Side-chain swaps in an antibody against NapD

The surface that this antibody Fv covered on NapD, a chaperone from Lysobacter, centred on strands bearing both hydrophobic and acidic side chains. A helix and a loop near the C-terminus bordered it. All structures and outcomes here were predicted by computation, and none was measured.

The target sequence: MTAVAANAELHIASFVVQHRPEAALAMTAKIRESGDMELARAGEFRSIVLCECENQYAILDRIDALRAVPGVLNVALVYHHAEPREALKSPMPVAPALDANDHGVAP

The starting antibody: VH: QVHLEESGGGLVKPGGSLRLSCVASGFTYIGGGISWIRQAPGKGLEWLSYINLVLGFISNADSMKGRFTISRDNARSSLYLQVHSLRVEDTAVYYCARRSFKTSDSPTPKYHWGQGTLVTVSS VL: QSALTQPPSASGTPGQRVTISCSGSSSDGDIVGVHWYQQLPGTAPKLLIYSYNKRPSGVPDRFSGSRSGTSASLAISGLRSEDEADYYCAAEGYYGDGWVFGTGTKVTVL

In silico complex, binder last:
């Protein structure tokens, strides 16, 4: 009996998205349509998005999709973790804290 | 397969406190967080709070202000809702719920709910 | 807390089609991502439909969802006695700040 390839990785990433307030609906819709992203913290001008993808190229595709939303100004990858799926039975390491309500850059 | 189990409910007098627990097993992908949701007898569903498990961000409904505290214990894969200054109107079944993300090797997106734990606030 | 509006009840005979509407207040702005839950008596809610019209694995295709403008609908085709339950819509808030549930609809199979 031949073993099936099983060492698929899970890639977990977070993005800081800088955006105009009017981009929020389109950005949120894009995130929810994907099935592999979550709006983890919403802010008026900066938001935090989480992504769970099967590889690093899918992460880049998600970044590009968010950058294409009208009113999104920048998408920065700020956290990336990858591991074999069987290792996901352990609790996730805590990522560095980011505050989406930090208004360090005014419109 | 994800399983969520709530505990810590019971009978308490007005002004009392309880700590509710949500234990996750069959652990799945971390892309989402966990919400607390309650349902008073004969009433609809009311969202209470959300915590993102990766970043630790917390969002609370206005109805929670000053009386409910959410926390977690990563080592035990547990989430807690501390409920203070209980009132009769806090009588409800309390659920935790988690959204699973779709991936190539995982089920389609689902919203997983525990069985609930009953809190009764009565003299 | 504002709730999404649903009819309080709906009914049909076995084999019929039942629809349930879900609408929000205009003061809360646009609704993003409407989900539908089934709650059988004495049990926790179970997801039927996510993101307006998408059906997770294991949910029969006689359950369907749709969107019209700012409103959403759940349809149950080929109604069966086991469909007798409470049904709730839910929406995620603007900017992702929490969830709003519908007022609930009791479906009765006659």
């Amino acid at each position: 009996m031949t073993a099936v390839a099983a060492n698929a990785e899970l890639h977990i990433a977070s993005f800081v998205v800088q955006h105009r307030p009017e981009a929020a609906l389109a950005m949120t819709a894009k995130i929810r349509e994907s099935g592999d992203m979550e709006l983890a913290r919403a802010g008026e001008f900066r938001s935090i998005v989480l992504c769970e993808c099967e590889n690093q190229y899918a992460i880049l595709d998600r970044i590009d999709a968010l950058r294409a939303v009208p009113g999104v100004l920048n998408v920065a990858l700020v956290y990336h973790h990858a591991e074999p799926r069987e290792a996901l039975k352990s609790p996730m390491p805590v990522a560095p804290a980011l505050d989406a309500n930090d208004h360090g850059v005014a419109p | 397969q994800v399983h969520l189990e709530e505990s810590g409910g019971g009978l308490v007098k007005p002004g009392g406190s309880l700590r509710l627990s949500c234990v996750a097993s069959g652990f799945t992908y971390i892309g989402g967080g966990i919400s607390w949701i309650r349902q008073a007898p004969g009433k609809g569903l009311e969202w209470l709070s959300y915590i993102n498990l990766v970043l630790g961000f917390i969002s609370n409904a206005d109805s929670m202000k000053g009386r409910f505290t959410i926390s977690r214990d990563n080592a035990r894969s547990s989430l807690y809702l501390q409920v203070h200054s209980l009132r009769v109107e806090d009588t409800a079944v309390y659920y935790c719920a988690r959204r699973s993300f779709k991936t190539s090797d995982s089920p389609t997106p689902k919203y997983h709910w525990g069985q609930g734990t009953l809190v009764t606030v009565s003299s | 807390q504002s709730a999404l509006t649903q009819p309080p009840s709906a009914s049909g005979t076995p084999g019929q089609r039942v629809t349930i509407s879900c609408s929000g207040s205009s003061s809360d702005g646009d609704i993003v991502g409407v989900h539908w839950y089934q709650q059988l008596p004495g049990t926790a809610p179970k997801l039927l439909i996510y993101s307006y019209n998408k059906r997770p694995s294991g949910v029969p295709d006689r359950f369907s969802g749709s969107r019209s403008g700012t409103s959403a609908s759940l349809a149950i085709s080929g109604l069966r006695s086991e469909d007798e339950a409470d049904y709730y819509c839910a929406a995620e808030g603007y900017y992702g700040d929490g969830w709003v549930f519908g007022t609930g609809t009791k479906v009765t199979v006659l």

HC and LC mark the antibody's heavy and light chains, each numbered sequentially. Each step made one or more swaps in the parent, the best design so far, and was judged against it. Only improvements were carried forward.

In step 1, HC Y29→H/F101→V weakened predicted binding. HC Y29 had rested on target E52, and HC F101 on target D36, M37, E38 and E52. The variant could not be placed reliably, so there were no new contacts to interpret, and neither swap could be singled out.

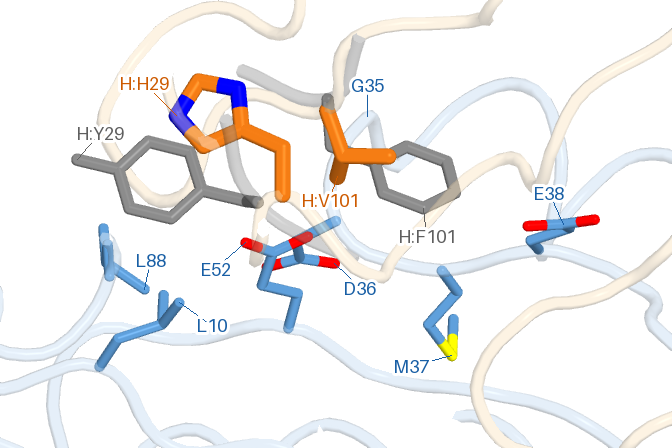
HC Y29→H/F101→V near target D36, E38 and E52, with old side chains gray, new ones orange and target residues blue. The close-ups each come from a single predicted structure, whose polar contacts are dashed; the discussion ignores those that don't recur across predictions.

In step 2, LC Y95→W had essentially no predicted effect. The tyrosine had lain against target A42, whereas the larger tryptophan met target E44, apparently an even trade. The parent stayed.

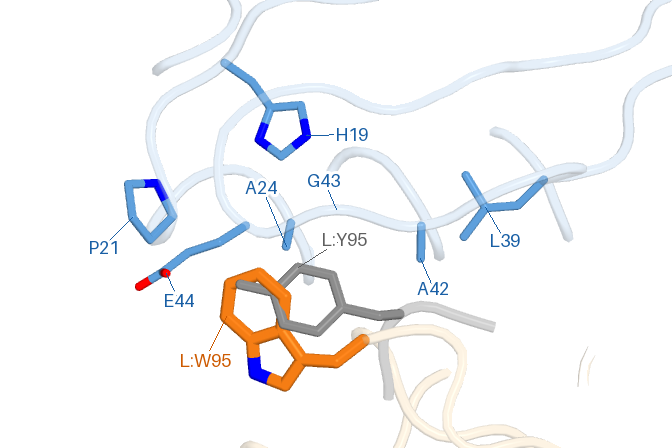
LC Y95→W near target A24, A42 and E44.

In step 3, predicted affinity after HC L55→M/K110→F improved, and both swaps were kept. The leucine had touched target I48 and L50; the longer, flexible methionine reached target L50, L98 and H103. The antibody shifted, bringing HC A24, F27 and I34 onto the target loop at M92 and P93. HC position 110 made no steady contact before or after, but an indirect contribution remained possible.

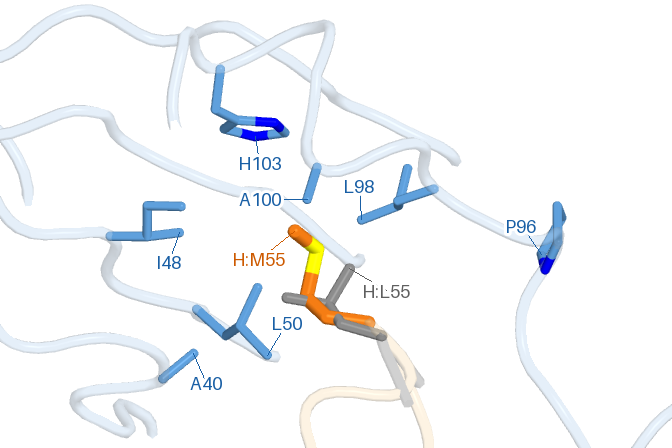
HC L55→M among target I48, L50, L98 and H103.

In step 4, the HC T28→P/LC Y94→F variant was predicted to bind worse. Proline lost the threonine's backbone hydrogen bond to target R85, while phenylalanine kept target L25 but left target T28. The antibody also moved, giving up contacts with target M92 and P93. Either swap could have been responsible.

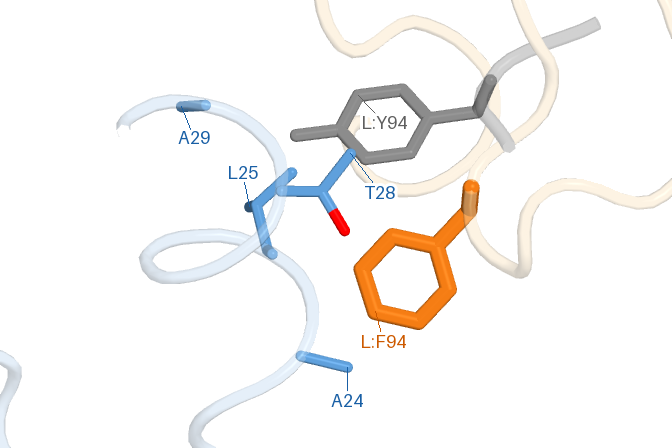
LC Y94→F beside target L25 and T28.

In step 5, under HC F101→R, the modelled interface became weaker. Arginine formed salt bridges with target E38 and E52, but the ring's contact with target L50 disappeared, and in the shifted complex HC K102 let go of target D36 and E52. Complementary charge apparently could not replace the fit of a broad, flat ring.

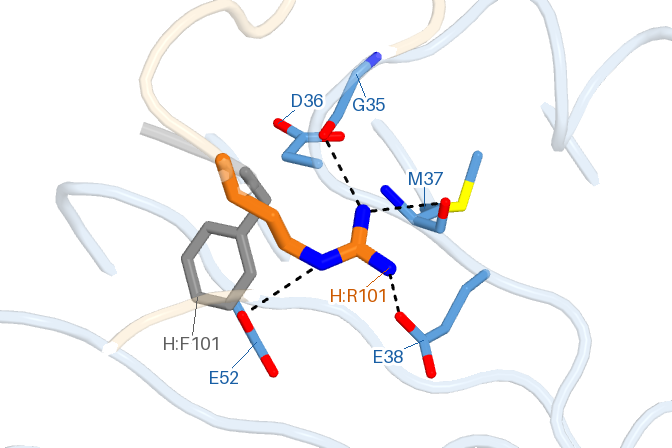
HC F101→R near target D36, E38 and E52, with the old antibody overlaid on the new pose.

In step 6, HC Y29→R strengthened predicted binding and entered the parent. Tyrosine had leaned on target L10, E52 and R85; arginine stayed against target E52 and hydrogen-bonded to its backbone. A long, positive hydrogen-bond donor plausibly suited this acidic patch.

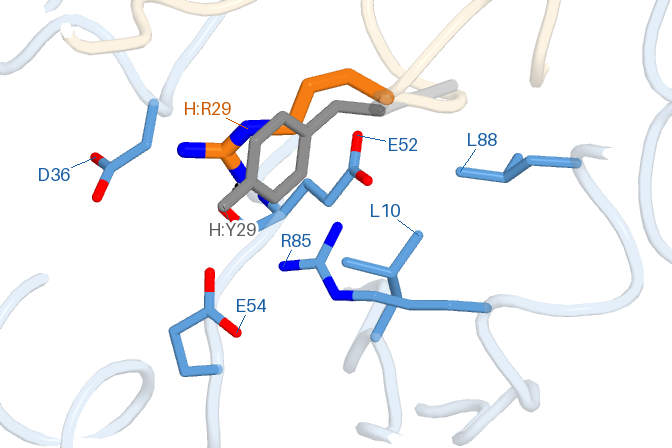
HC Y29→R near target L10, D36, E52 and R85.

In step 7, HC V54→I was computed to be favorable and was retained. Both side chains sat against target I12 and L50, so the extra carbon probably filled that hydrophobic space more fully. Elsewhere, HC R29 gained a salt bridge with target D36 and HC R72 met target V94, although HC I30 lost some packing.

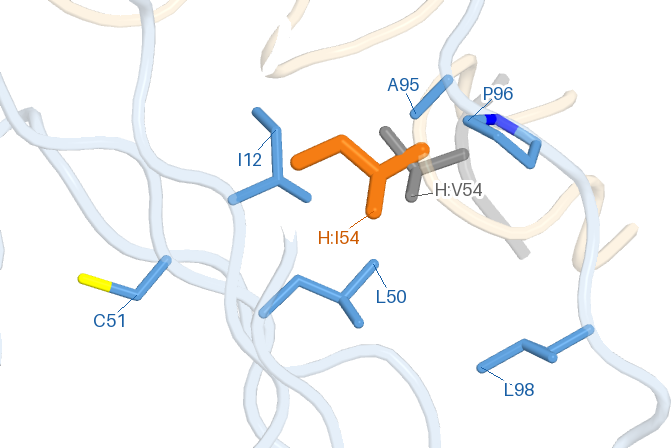
HC V54→I against target I12 and L50.

In step 8, predicted affinity after HC L53→H fell sharply. Leucine had nestled against target M92 and V94 while its backbone hydrogen-bonded to that of target A95. No dependable arrangement emerged for the variant, but a polar ring was plausibly a poor partner for those greasy side chains.

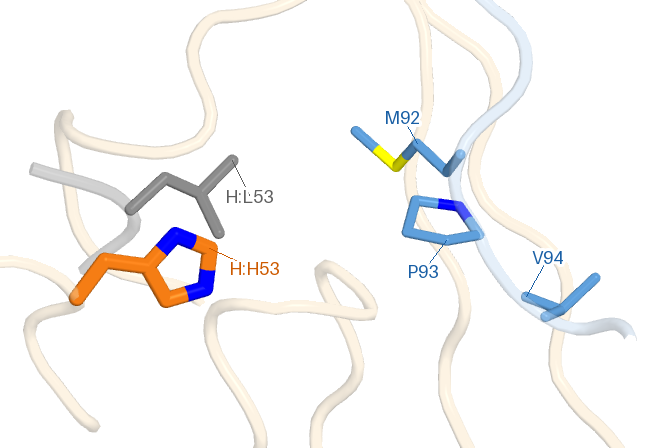
HC L53→H beside target M92, P93 and V94.

In step 9, the LC Y95→M variant bound worse in the prediction. Methionine preserved the tyrosine's contacts with target A24 and A42 and added target M27. Elsewhere, polar contacts appeared and HC M55 left target L98. These changes did not clearly explain the decline.

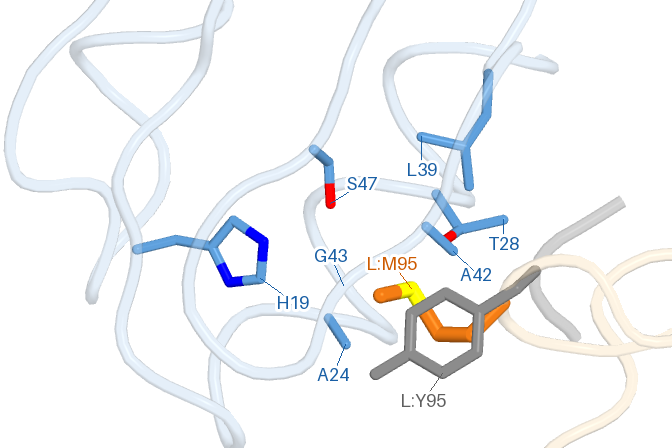
LC Y95→M near target A24, T28 and A42.

In step 10, under HC G32→H/R99→Y, the interface was expected to weaken. Tyrosine removed a positive charge near target R32 but only grazed target R32 and E38, and histidine lost the glycine's faint contact with target E38. The antibody shifted, shedding contacts with target D36, M92 and P93, which may have outweighed any relief of repulsion.

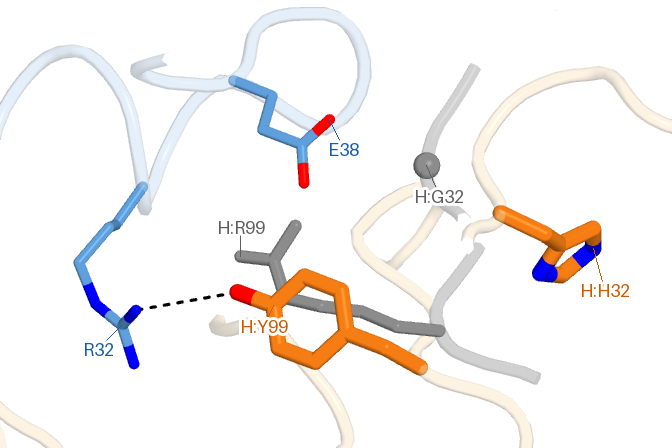
HC G32→H/R99→Y near target R32 and E38.

In step 11, HC M55→E greatly weakened predicted binding. Methionine had lain against target L50, L98 and H103, and the variant had no trustworthy placement. The likely cost was putting a charge among largely hydrophobic neighbours.

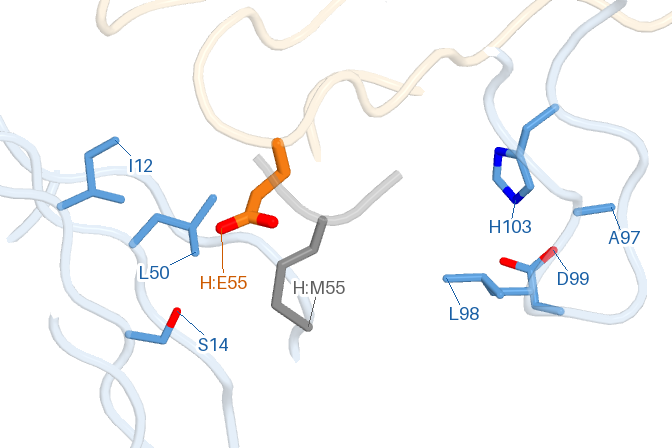
HC M55→E near target L50, L98 and H103.

In step 12, HC M55→Y was predicted to be strongly unfavorable. Tyrosine kept target L50 and L98, lost target H103 and hydrogen-bonded to target S14. Meanwhile, HC R29 lost its salt bridge with target D36, and HC I30 and R72 left target V94. The rigid ring may have fitted locally at the expense of the wider interface.

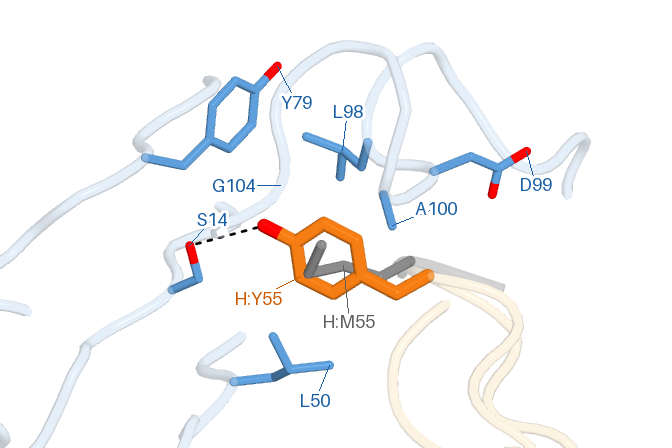
HC M55→Y among target S14, L50 and L98.

In step 13, computed affinity after HC I30→R/M55→E was much reduced. Isoleucine had touched target L10, E83, P93 and V94, so both swaps put charges into mostly nonpolar surroundings. The resulting structure was uncertain. Because HC M55→E had been very damaging alone, this step said little about the arginine.

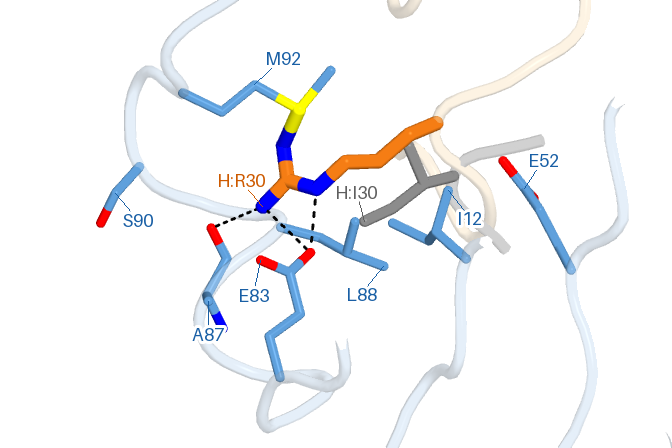
HC I30→R near target I12, E52, E83 and M92.

In step 14, the HC T28→W/LC Y95→H variant was modelled as binding far worse. Threonine had skimmed target R85 and L88, and tryptophan merely brushed target M92. Histidine abandoned the tyrosine's contacts with target A24 and A42. The antibody moved and lost interactions with target D36, M92 and P93, leaving each swap's share unresolved.

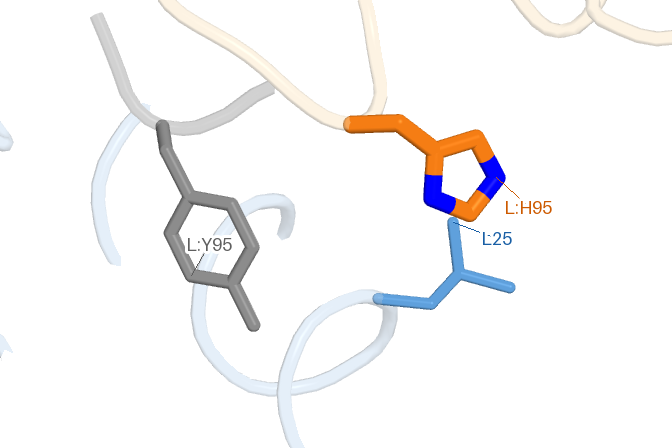
LC Y95→H near target L25, with the old antibody overlaid on the new pose.

In step 15, under HC G31→S/I54→T, the predicted interface became much weaker. Both new hydroxyls hydrogen-bonded to target E52, which the glycine backbone had already engaged. In the displaced complex, threonine touched target M92 instead of target I12 and L50. Losing that hydrophobic packing was a plausible cost, consistent with step 7, though serine may have contributed.

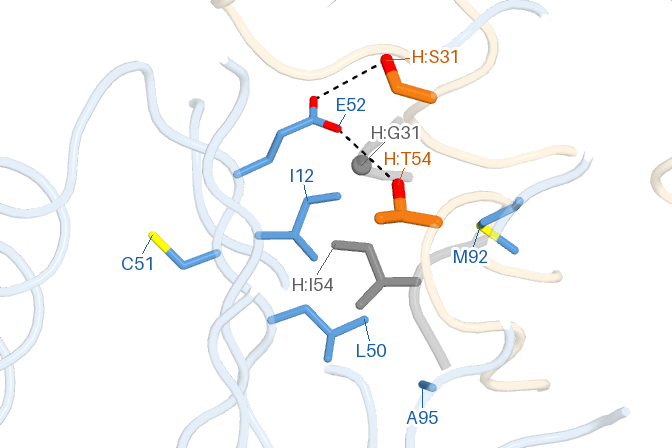
HC G31→S/I54→T near target I12, L50, E52 and M92.

In step 16, HC T28→P/S59→N severely weakened modelled binding. Proline retained only a glancing contact with target L88, and asparagine lost the serine's light touch on target R41. The antibody again shifted and shed contacts with target D36, M92 and P93. Proline may have constrained its loop unfavorably, here and in step 4, but it was never tried alone.

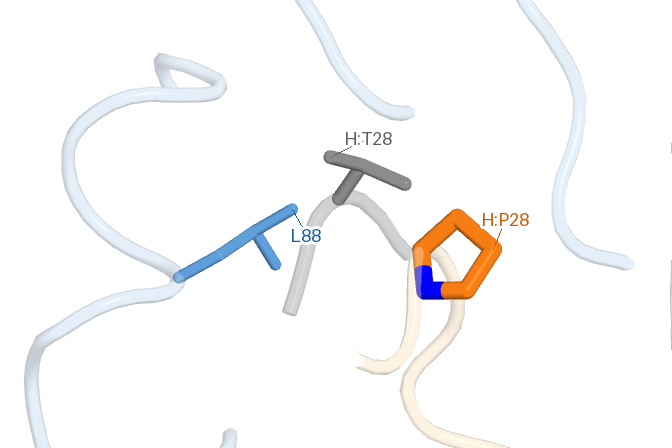
HC T28→P beside target L88.

In step 17, HC I54→F/F101→K was highly unfavorable in the prediction. HC F54 kept target I12 but exchanged target L50 for Y79, P93 and A95 as the antibody moved. Lysine found no lasting contact where HC F101 had covered target G35 through E38, C51 and E52. Added bulk at one site and lost packing at the other could both have mattered.

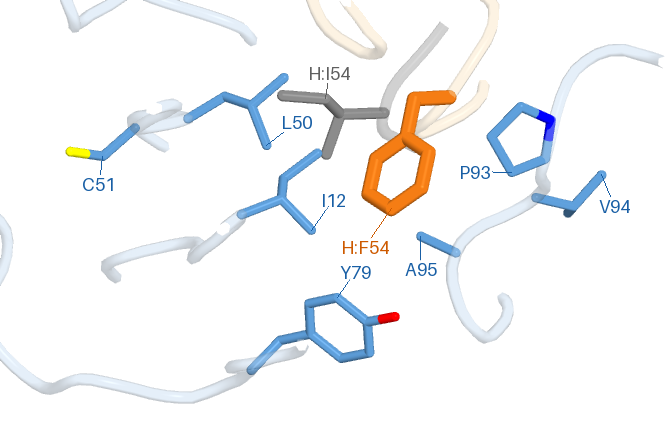
HC I54→F among target I12, L50, Y79 and P93.

In step 18, predicted affinity after HC N52→T/LC Y95→L improved, and both swaps were kept. Threonine still touched target L50, and leucine still touched target A24 and A42, perhaps fitting these nonpolar spots more snugly. Hydrogen bonds appeared from HC R29 to target G35, HC G32 to target E38, and HC M55 to target A95, although the methionine left target L50. The credit belonged to the pair.

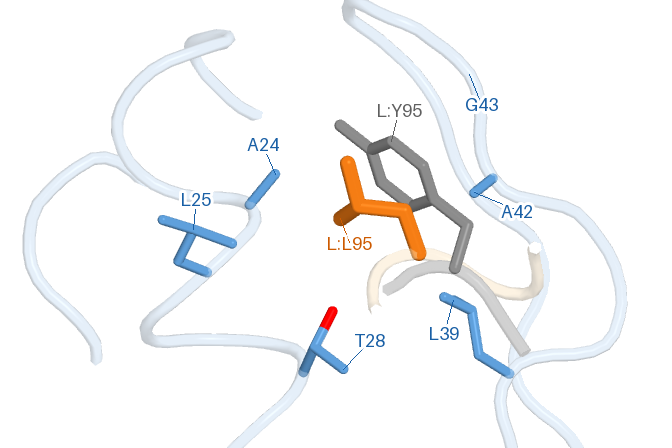
LC Y95→L near target A24, L25 and A42.

That variant was the best overall, carrying HC Y29→R/N52→T/V54→I/L55→M/K110→F and LC Y95→L. It was predicted to bind far better than the starting antibody, with a confidently modelled interface.

The final antibody: VH: QVHLEESGGGLVKPGGSLRLSCVASGFTRIGGGISWIRQAPGKGLEWLSYITLIMGFISNADSMKGRFTISRDNARSSLYLQVHSLRVEDTAVYYCARRSFKTSDSPTPFYHWGQGTLVTVSS VL: QSALTQPPSASGTPGQRVTISCSGSSSDGDIVGVHWYQQLPGTAPKLLIYSYNKRPSGVPDRFSGSRSGTSASLAISGLRSEDEADYYCAAEGYLGDGWVFGTGTKVTVL

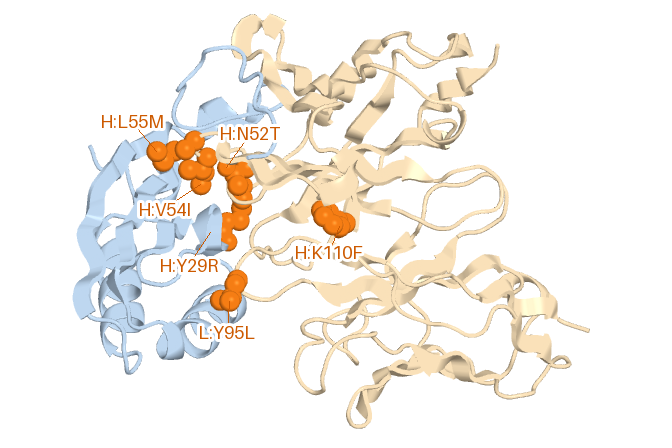
The final complex, with the target pale blue, the antibody pale orange and side chains that differ from the start as orange spheres.

Taken together, the predictions favored a hydrophobic centre of moderately sized side chains. Isoleucine suited HC 54 against target I12 and L50, with HC T52 and F57 also on target L50. Leucine at HC 53 and methionine at HC 55 bonded through their backbones to target A95, while HC A24, F27 and I30 held the adjoining target loop from M92 to V94. At the target's acidic D36, E38 and E52, the predictions favored arginine at HC 29 but phenylalanine at HC 101. On the helix side, LC E92 paired with target R32, LC Y94 covered target L25 and T28, and LC 95 accommodated an aromatic tyrosine or tryptophan or, alongside HC T52, leucine.

The predictions disfavored histidine at HC 53, glutamate or tyrosine at HC 55, arginine at HC 101 and methionine at LC 95. Paired swaps argued less directly against proline at HC 28 and polar or bulky residues at HC 54. A new hydrogen bond or salt bridge was often a poor bargain when it displaced established packing or loosened the hold on the target's M92 to V94 loop.